# Designing a minibinder for a streptococcal DUF6287 protein

The target is a DUF6287 domain-containing protein from Streptococcus, possibly a single domain of it. Its binding site spans strands, loops and helical segments, mixing aspartates and other polar residues with hydrophobic side chains.

Target sequence: MAGTWQNAASGETLTFDDAGLATAGLTVDFLDIDQNGILLLDVQTGSKTNVTLYIVPANTSFSSDYLNGQSDNSELSKDRIISSADISSGDIANKAYYHVSE

Starting binder, 83 residues: GIEFIEIKFPNYYYEGGKLIPEEIELRLLKEDVVIFELYNTKKGLVLVEFLLKDEKGNRYAENYRVPKEEKEKFEKLKEFIKQ

Predicted structure:
């Protein structure tokens, strides 16, 4: 997961290094992998807002339970990152981050 | 049984590199809880993952970091919700 990930719609990026989320100077704590192979990261923000990042492997759909019964309409052939802050709409096509560099 | 749940617990958030407790009081309708999962973290805290419904039926995440001493309380609550 190291490297830079970009939301193509917004241009926003997330960059990870050996210490964590380099973009914001934050560390992340590795959580367990869920039953569908999705990795959860706990982001150590500097605010009261708790953020979880969901690392969804290629060829794995993000659960329709998260998406109000809608299918995951992101690029399923790619590894992608979805923030817990972004899932309320159920439409994640424009919310996912895709790997763009190491 | 009761259609809603009430729970009070310390949530921990990071401020200036330190974990700071904040007392949280949640009152949730049982039917509004879509996902309720617990994950151990490496720092002796438990991540509580809630995916909840609002009054319009939209789903949103509400995640908390709690001391591991609270884990049993949340596991009992999870079992109650499954009933």
């Amino acid at each position: 997961m190291a490297g830079t990930w970009q939301n193509a719609a917004s241009g926003e990026t997330l960059t990870f290094d050996d210490a964590g989320l380099a973009t914001a100077g934050l560390t992340v704590d590795f959580l367990d992998i869920d039953q569908n192979g999705i990795l959860l990261l706990d982001v150590q923000t500097g605010s009261k807002t708790n953020v979880t990042l969901y690392i969804v492997p290629a060829n794995t759909s993000f659960s329709s339970d998260y998406l109000n019964g809608q299918s995951d309409n992101s690029e399923l052939s790619k590894d992608r990152i979805i923030s817990s802050a972004d899932i309320s709409s159920g439409d994640i096509a424009n919310k996912a981050y895709y790997h763009v560099s190491e | 049984g009761i259609e809603f749940i009430e729970i009070k617990f310390p949530n921990y958030y990071y401020e200036g590199g330190k974990l700071i407790p904040e007392e949280i009081e949640l009152r949730l309708l049982k039917e509004d809880v879509v996902i309720f999962e617990l994950y151990n973290t490496k720092k002796g805290l438990v991540l509580v993952e809630f995916l909840l419904k609002d009054e319009k039926g939209n789903r949103y995440a509400e995640n908390y970091r709690v001391p591991k001493e609270e884990k049993e309380k949340f596991e009992k609550l999870k079992e109650f919700i499954k009933q």

None of these binders has been made or tested, so all structures and binding effects are predictions.

The starting binder meets the target with its strands. Strand 1 lies along the target loop containing S47 and K48, strands 3 and 4 reach from target L31 to Y66, and strand 5 runs past target N50 and S84. Each candidate edits the parent sequence, meaning the best binder so far.

## Candidate 1

Q: What is the effect of R to N at position 65, in strand 5?

A: Predicted affinity decreases sharply. Binder R65 forms a salt bridge with target D42 and hydrogen bonds with target N50 and the V43 backbone. The edited binder cannot be placed reliably, plausibly because asparagine lacks arginine's reach and charge.

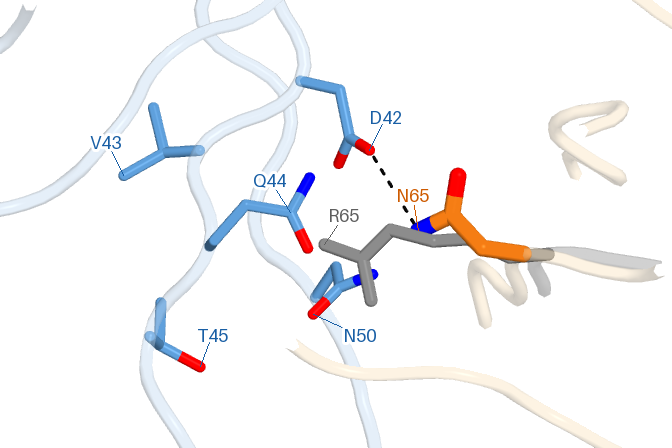
R to N at position 65 near target D42, V43 and N50, with the old side chain gray, the new one orange and target residues blue. The close-ups each come from a single predicted structure, whose polar contacts are dashed; some don't hold up in repeat predictions, and the text doesn't count them.

## Candidate 2

Q: How do I to K at position 35 and N to V at position 63 fare together?

A: Predicted affinity increases greatly, and this becomes the parent sequence. In strand 3, K35 gives up isoleucine's contact with target Y66 but adds a salt bridge to target D65. In strand 5, V63 keeps the backbone hydrogen bond to target N50 and replaces a hydrogen bond to target T52 with packing against both residues. Charge pairing and valine's preference for strands may each help, but neither edit is isolated.

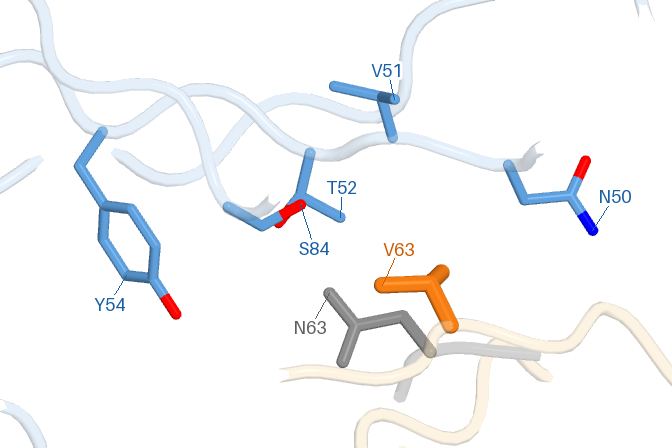
N to V at position 63, beside target N50 and T52.

## Candidate 3

Q: What follows from Y to K at position 39, in strand 3?

A: The predicted effect is negative. Binder Y39 rests against target L31, D32 and L40. Lysine gains a salt bridge with D32 but leaves L31, suggesting that the charge pair does not repay the lost aromatic coverage.

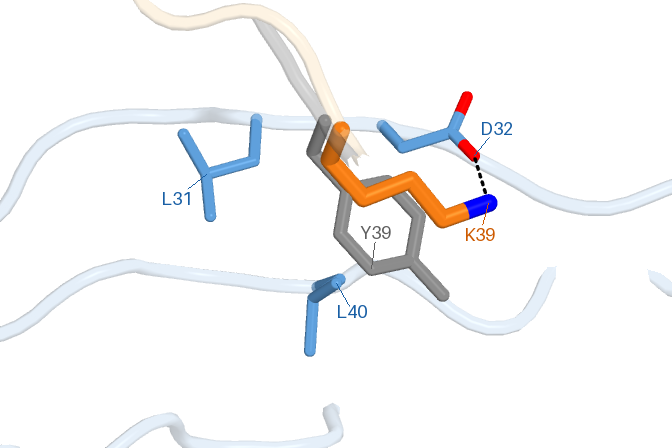
Y to K at position 39, with target L31, D32 and L40.

## Candidate 4

Q: What happens with K to L at position 42 and N to V at position 58?

A: The pair is predicted to be strongly deleterious. In strand 3, leucine cannot maintain lysine's salt bridge to target D29, and elsewhere binder N11 loses its hydrogen bond to target N50. New packing between V58, in strand 5, and target S88 apparently does not compensate.

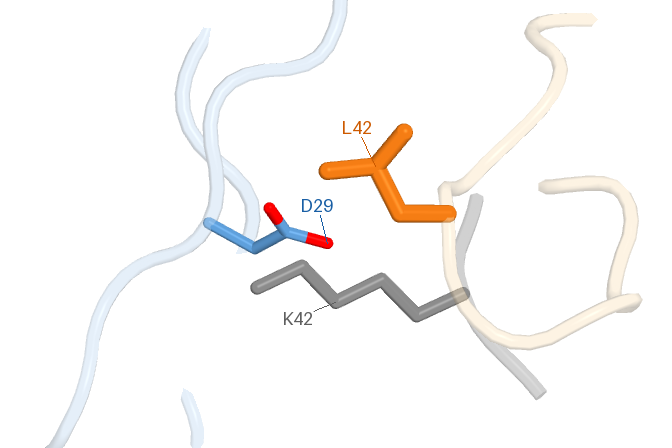
K to L at position 42, near target D29.

## Candidate 5

Q: How does Y to N at position 39 compare with the parent sequence?

A: It is far inferior by the score. Asparagine hydrogen-bonds to target D32 but loses the packing on target L31 and L40. Lysine retains L40 and costs less, which suggests that covering this leucine matters.

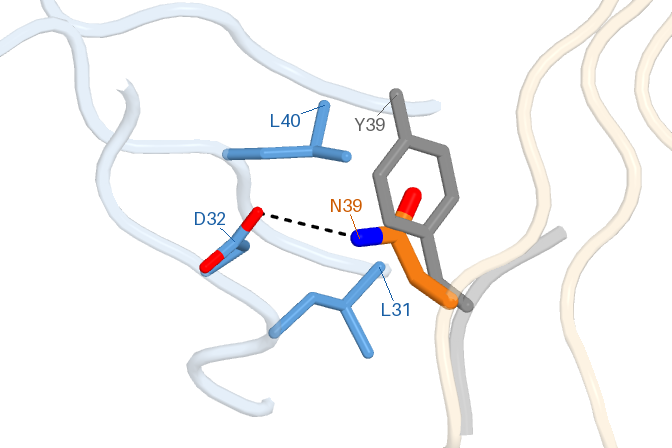
Y to N at position 39, with target L31, D32 and L40.

## Candidate 6

Q: What comes of T to Y at position 41 with Y to N at position 64?

A: Predicted affinity decreases steeply. Binder T41, in strand 3, only grazes target L31 and D42, while Y64, in strand 5, brushes target N50. No dependable binding arrangement emerges, and such light contacts do not explain the loss.

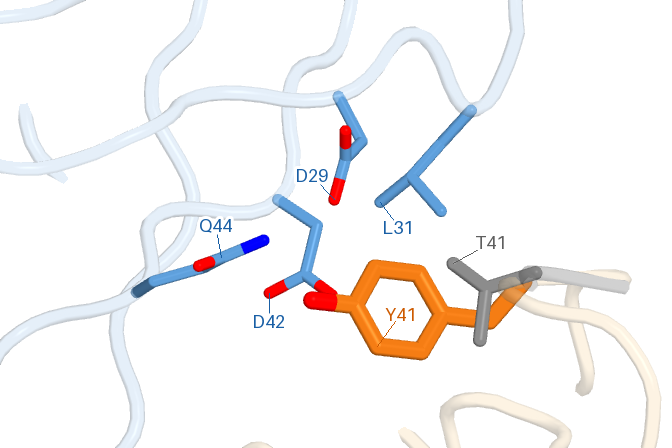
T to Y at position 41, overlaid on the parent's pose near target D29, L31 and D42.

## Candidate 7

Q: What about N to K at position 40 with Y to E at position 64?

A: The predicted effect is strongly negative. Binder N40, in strand 3, and Y64 have only marginal contact with target L31 and N50, respectively, yet the candidate's placement becomes uncertain. Y64 might support the binder's own fold, although it is never edited alone.

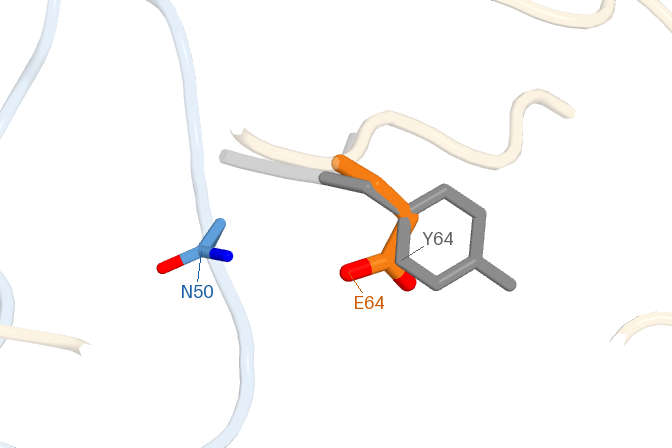
Y to E at position 64, overlaid on the parent's pose beside target N50.

## Candidate 8

Q: In strand 1, what do Y to S at position 13 and Y to Q at position 14 do?

A: They are predicted to destabilize the complex severely. Binder Y13 lies against target K48, while Y14 lies against target Q44 and pairs its backbone with target S47. The candidate has no convincing fit, perhaps because the rings help hold this strand against the loop.

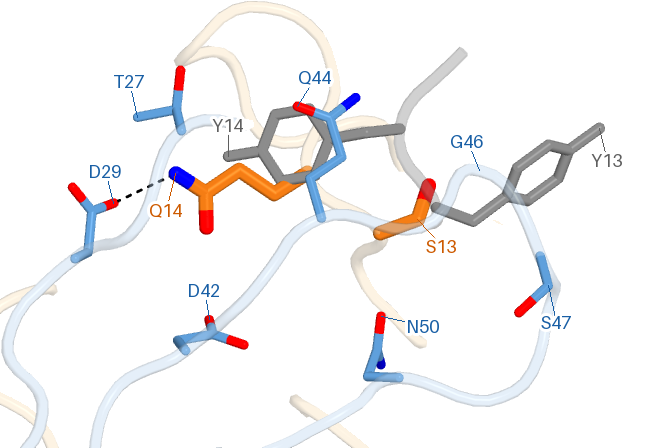
Y to S at position 13 and Y to Q at position 14, near target Q44, S47 and N50.

## Candidate 9

Q: What is the result of E to D at position 49, in strand 4?

A: Predicted affinity decreases. Glutamate hydrogen-bonds to target T52 and Y54, whereas aspartate keeps only the bond to Y54. Since the charge is unchanged, the missing T52 bond is a reasonable explanation.

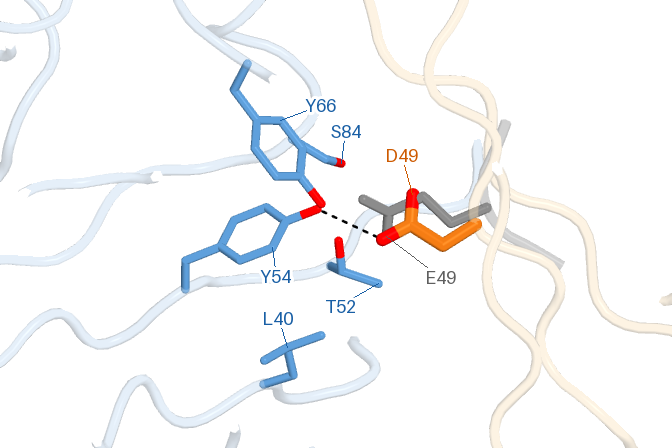
E to D at position 49, with target T52, Y54 and Y66.

## Candidate 10

Q: How do E to I at position 49 and R to Y at position 65 fare?

A: The candidate is far inferior by the score. Isoleucine cannot supply glutamate's hydrogen bonds to target T52 and Y54, and tyrosine cannot form arginine's salt bridge to target D42. Either loss could matter, but the modelled complex is too uncertain to show new contacts.

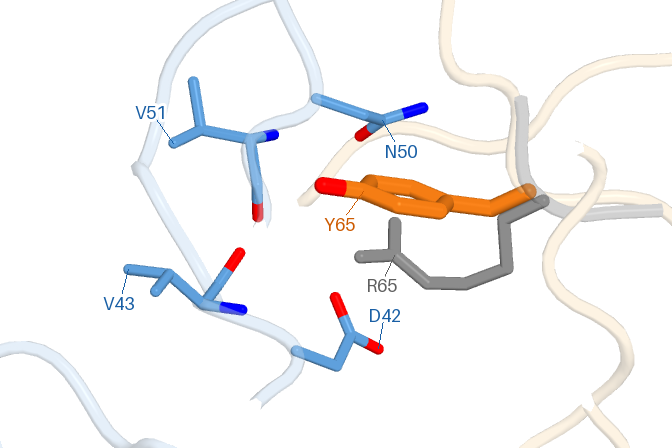
R to Y at position 65, overlaid on the parent's pose near target D42 and N50.

## Candidate 11

Q: What follows from Y to Q at position 39 with R to L at position 59?

A: The pair is predicted to be roughly neutral, and the parent sequence stays. Binder Q39 holds onto target L40 but releases L31 and D32. In strand 5, L59 exchanges hydrogen bonds to target N68 and the D65 backbone for packing on target L67 and Q70. A gain there may offset a loss at position 39, or both effects may be small.

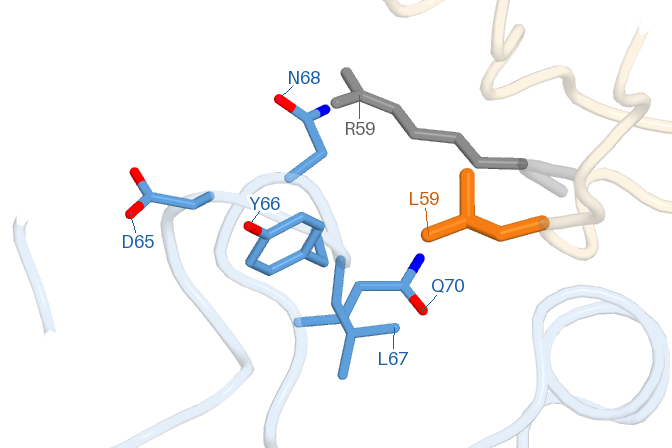
R to L at position 59, among target D65, L67, N68 and Q70.

## Candidate 12

Q: What happens with Y to H at position 13 and V to T at position 63?

A: A large decrease in predicted affinity follows. Both edits put more polar groups where the parent sequence packs, Y13 against target K48 and V63 against target N50 and T52. Poorer packing is possible, though no trustworthy arrangement is available to show it.

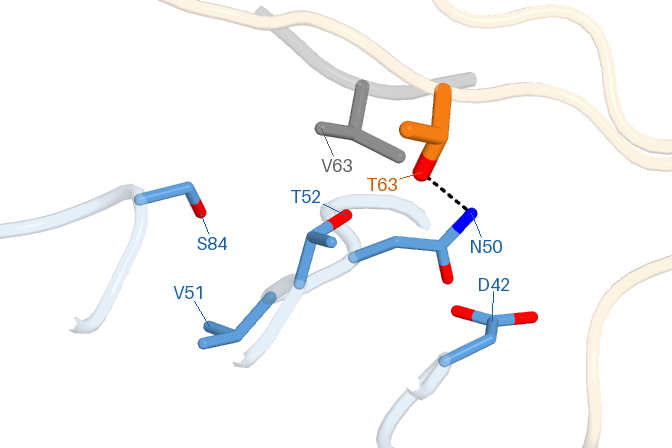
V to T at position 63, near target N50 and T52.

## Candidate 13

Q: What is the effect of K to N at position 42 with L to E at position 47?

A: The pair is predicted to be highly deleterious. Binder K42 pairs with target D29, and L47, in strand 4, touches target L31, D42 and T52. The new contacts are unresolved, but removing a positive charge and adding a negative one probably suits this acidic patch poorly.

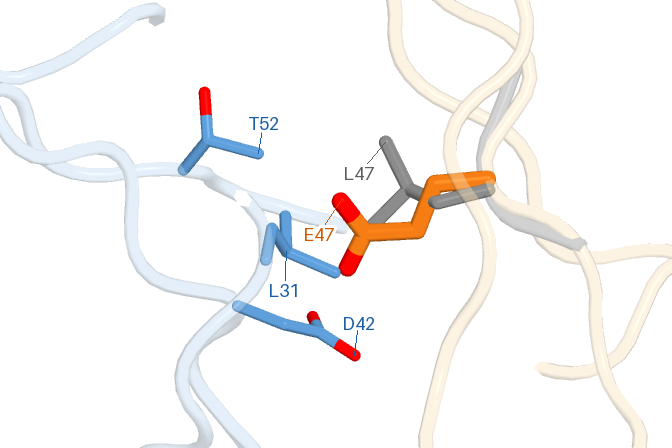
L to E at position 47, overlaid on the parent's pose with target L31, D42 and T52.

## Candidate 14

Q: What comes of R to Y at position 59 and V to L at position 63?

A: Predicted affinity decreases markedly. Binder Y59 keeps contact with target N68 but loses the bond to the D65 backbone. L63 retains valine's partners, yet binder N11 loses its bond to target N50, and binder L47 leaves target D42 and T52. The bulkier leucine may disturb its neighbours' fit, though its role is not isolated.

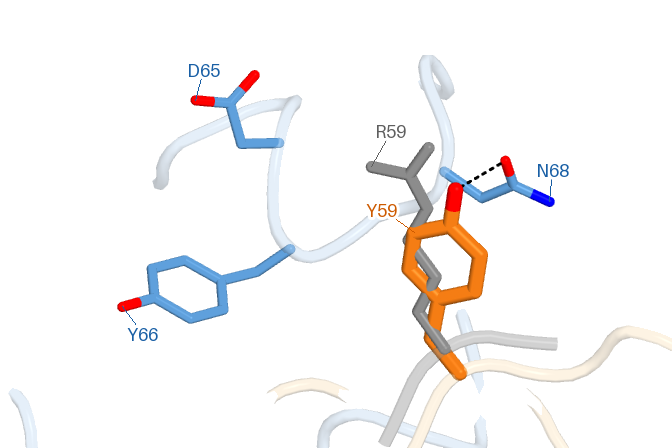
R to Y at position 59, beside target D65, Y66 and N68.

## Candidate 15

Q: How does Y to R at position 14 fare?

A: It is predicted to destabilize the complex greatly. Arginine hydrogen-bonds to target Q44 instead of packing on it, and the backbone pairing with target S47 disappears. Binder E22 also loses its salt bridge to target K48. The tyrosine ring seems to help align strand 1.

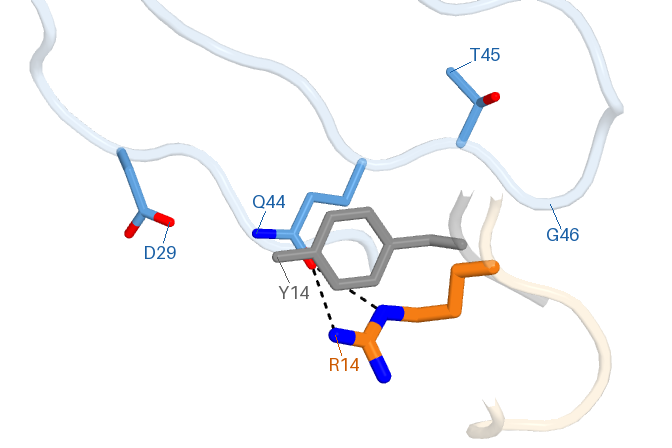
Y to R at position 14, near target D29, Q44 and G46.

## Candidate 16

Q: What does Y to W at position 13 do?

A: Predicted affinity is essentially unchanged, so the edit is not kept. Tryptophan preserves packing on target K48 and extends it to S47, suggesting room for a larger ring. The salt bridge from binder E22 to K48 disappears again, so it may be dispensable.

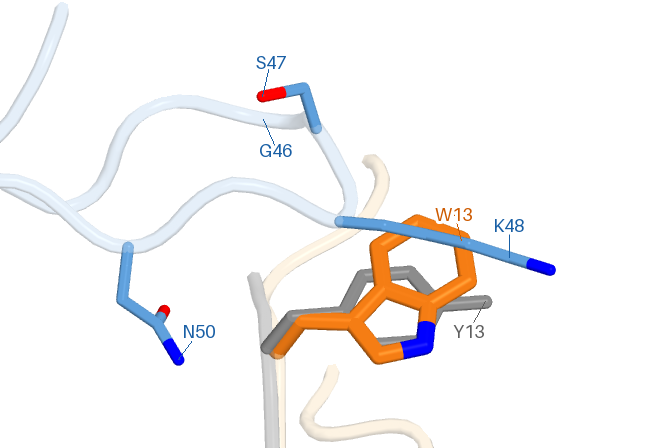
Y to W at position 13, beside target S47 and K48.

## Candidate 17

Q: What is the result of A to I at position 61, in strand 5?

A: The edit is predicted to be beneficial and joins the parent sequence. Alanine scarcely reaches target S84, whereas isoleucine nestles against target Y54, Y66, S84 and I87. The larger hydrophobic side chain probably fills unused space.

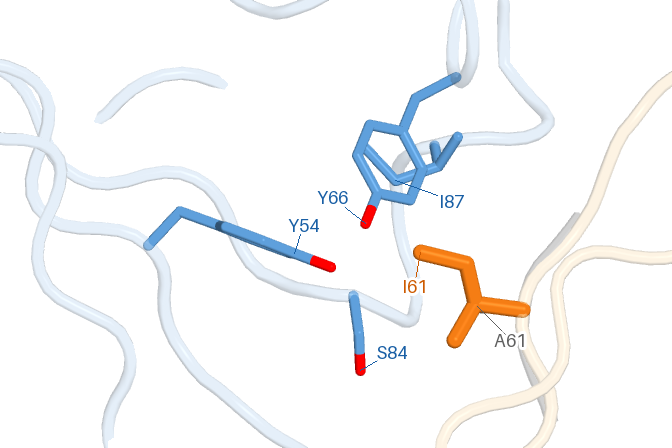
A to I at position 61, among target Y54, Y66, S84 and I87.

## Candidate 18

Q: What follows from E to N at position 49 with R to P at position 59?

A: Predicted affinity increases, and both edits are kept. Binder N49 loses the hydrogen bond to target Y54 but retains the one to T52, the reverse of aspartate. P59, like leucine earlier, trades bonds to target D65 and N68 for packing on L67 and Q70. Binder V34 and L51 now meet target N68. These changes plausibly help, but neither edit can be credited alone.

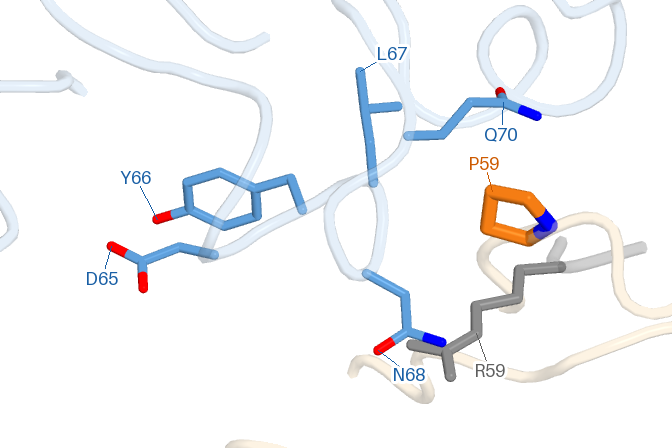
R to P at position 59, among target D65, L67, N68 and Q70.

## What the target wants from a binder

Candidate 18 is the best overall, far superior to the start by the score. It carries K35, N49, P59, I61 and V63.

Final sequence: GIEFIEIKFPNYYYEGGKLIPEEIELRLLKEDVVKFELYNTKKGLVLVNFLLKDEKGNPYIEVYRVPKEEKEKFEKLKEFIKQ

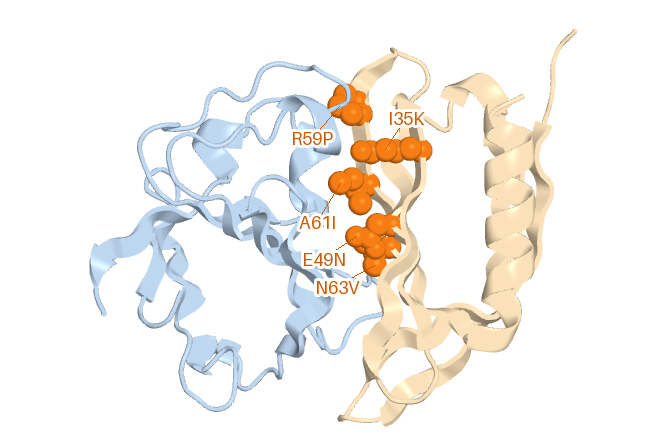
The final complex, with the target pale blue, the binder pale orange and side chains that differ from the start as orange spheres.

The predictions favor nonpolar packing along binder strand 5: isoleucine at position 61 against target Y54, S84 and I87, valine at 63 against target N50, and proline at 59 against target L67 and Q70. Position 49 appears to suit a polar side chain that bonds to target T52, and lysine at 35 ends up bonded to the backbone of target D65. Of these choices, only I61 is supported by an edit made alone.

Around them, the predictions favor positive charges at binder positions 42 and 65, facing target D29 and D42. They also favor large aromatic rings at 13 and 14 along the target loop, tyrosine at 39 over target L31 and L40, and leucine at 47.

They disfavor trading the packing of binder Y14 or Y39 for a polar contact, removing those positive charges, or placing an acid at position 47. Replacing binder Y64 also warrants caution despite its slight contact, although the evidence there, as at positions 42 and 47, comes only from paired edits.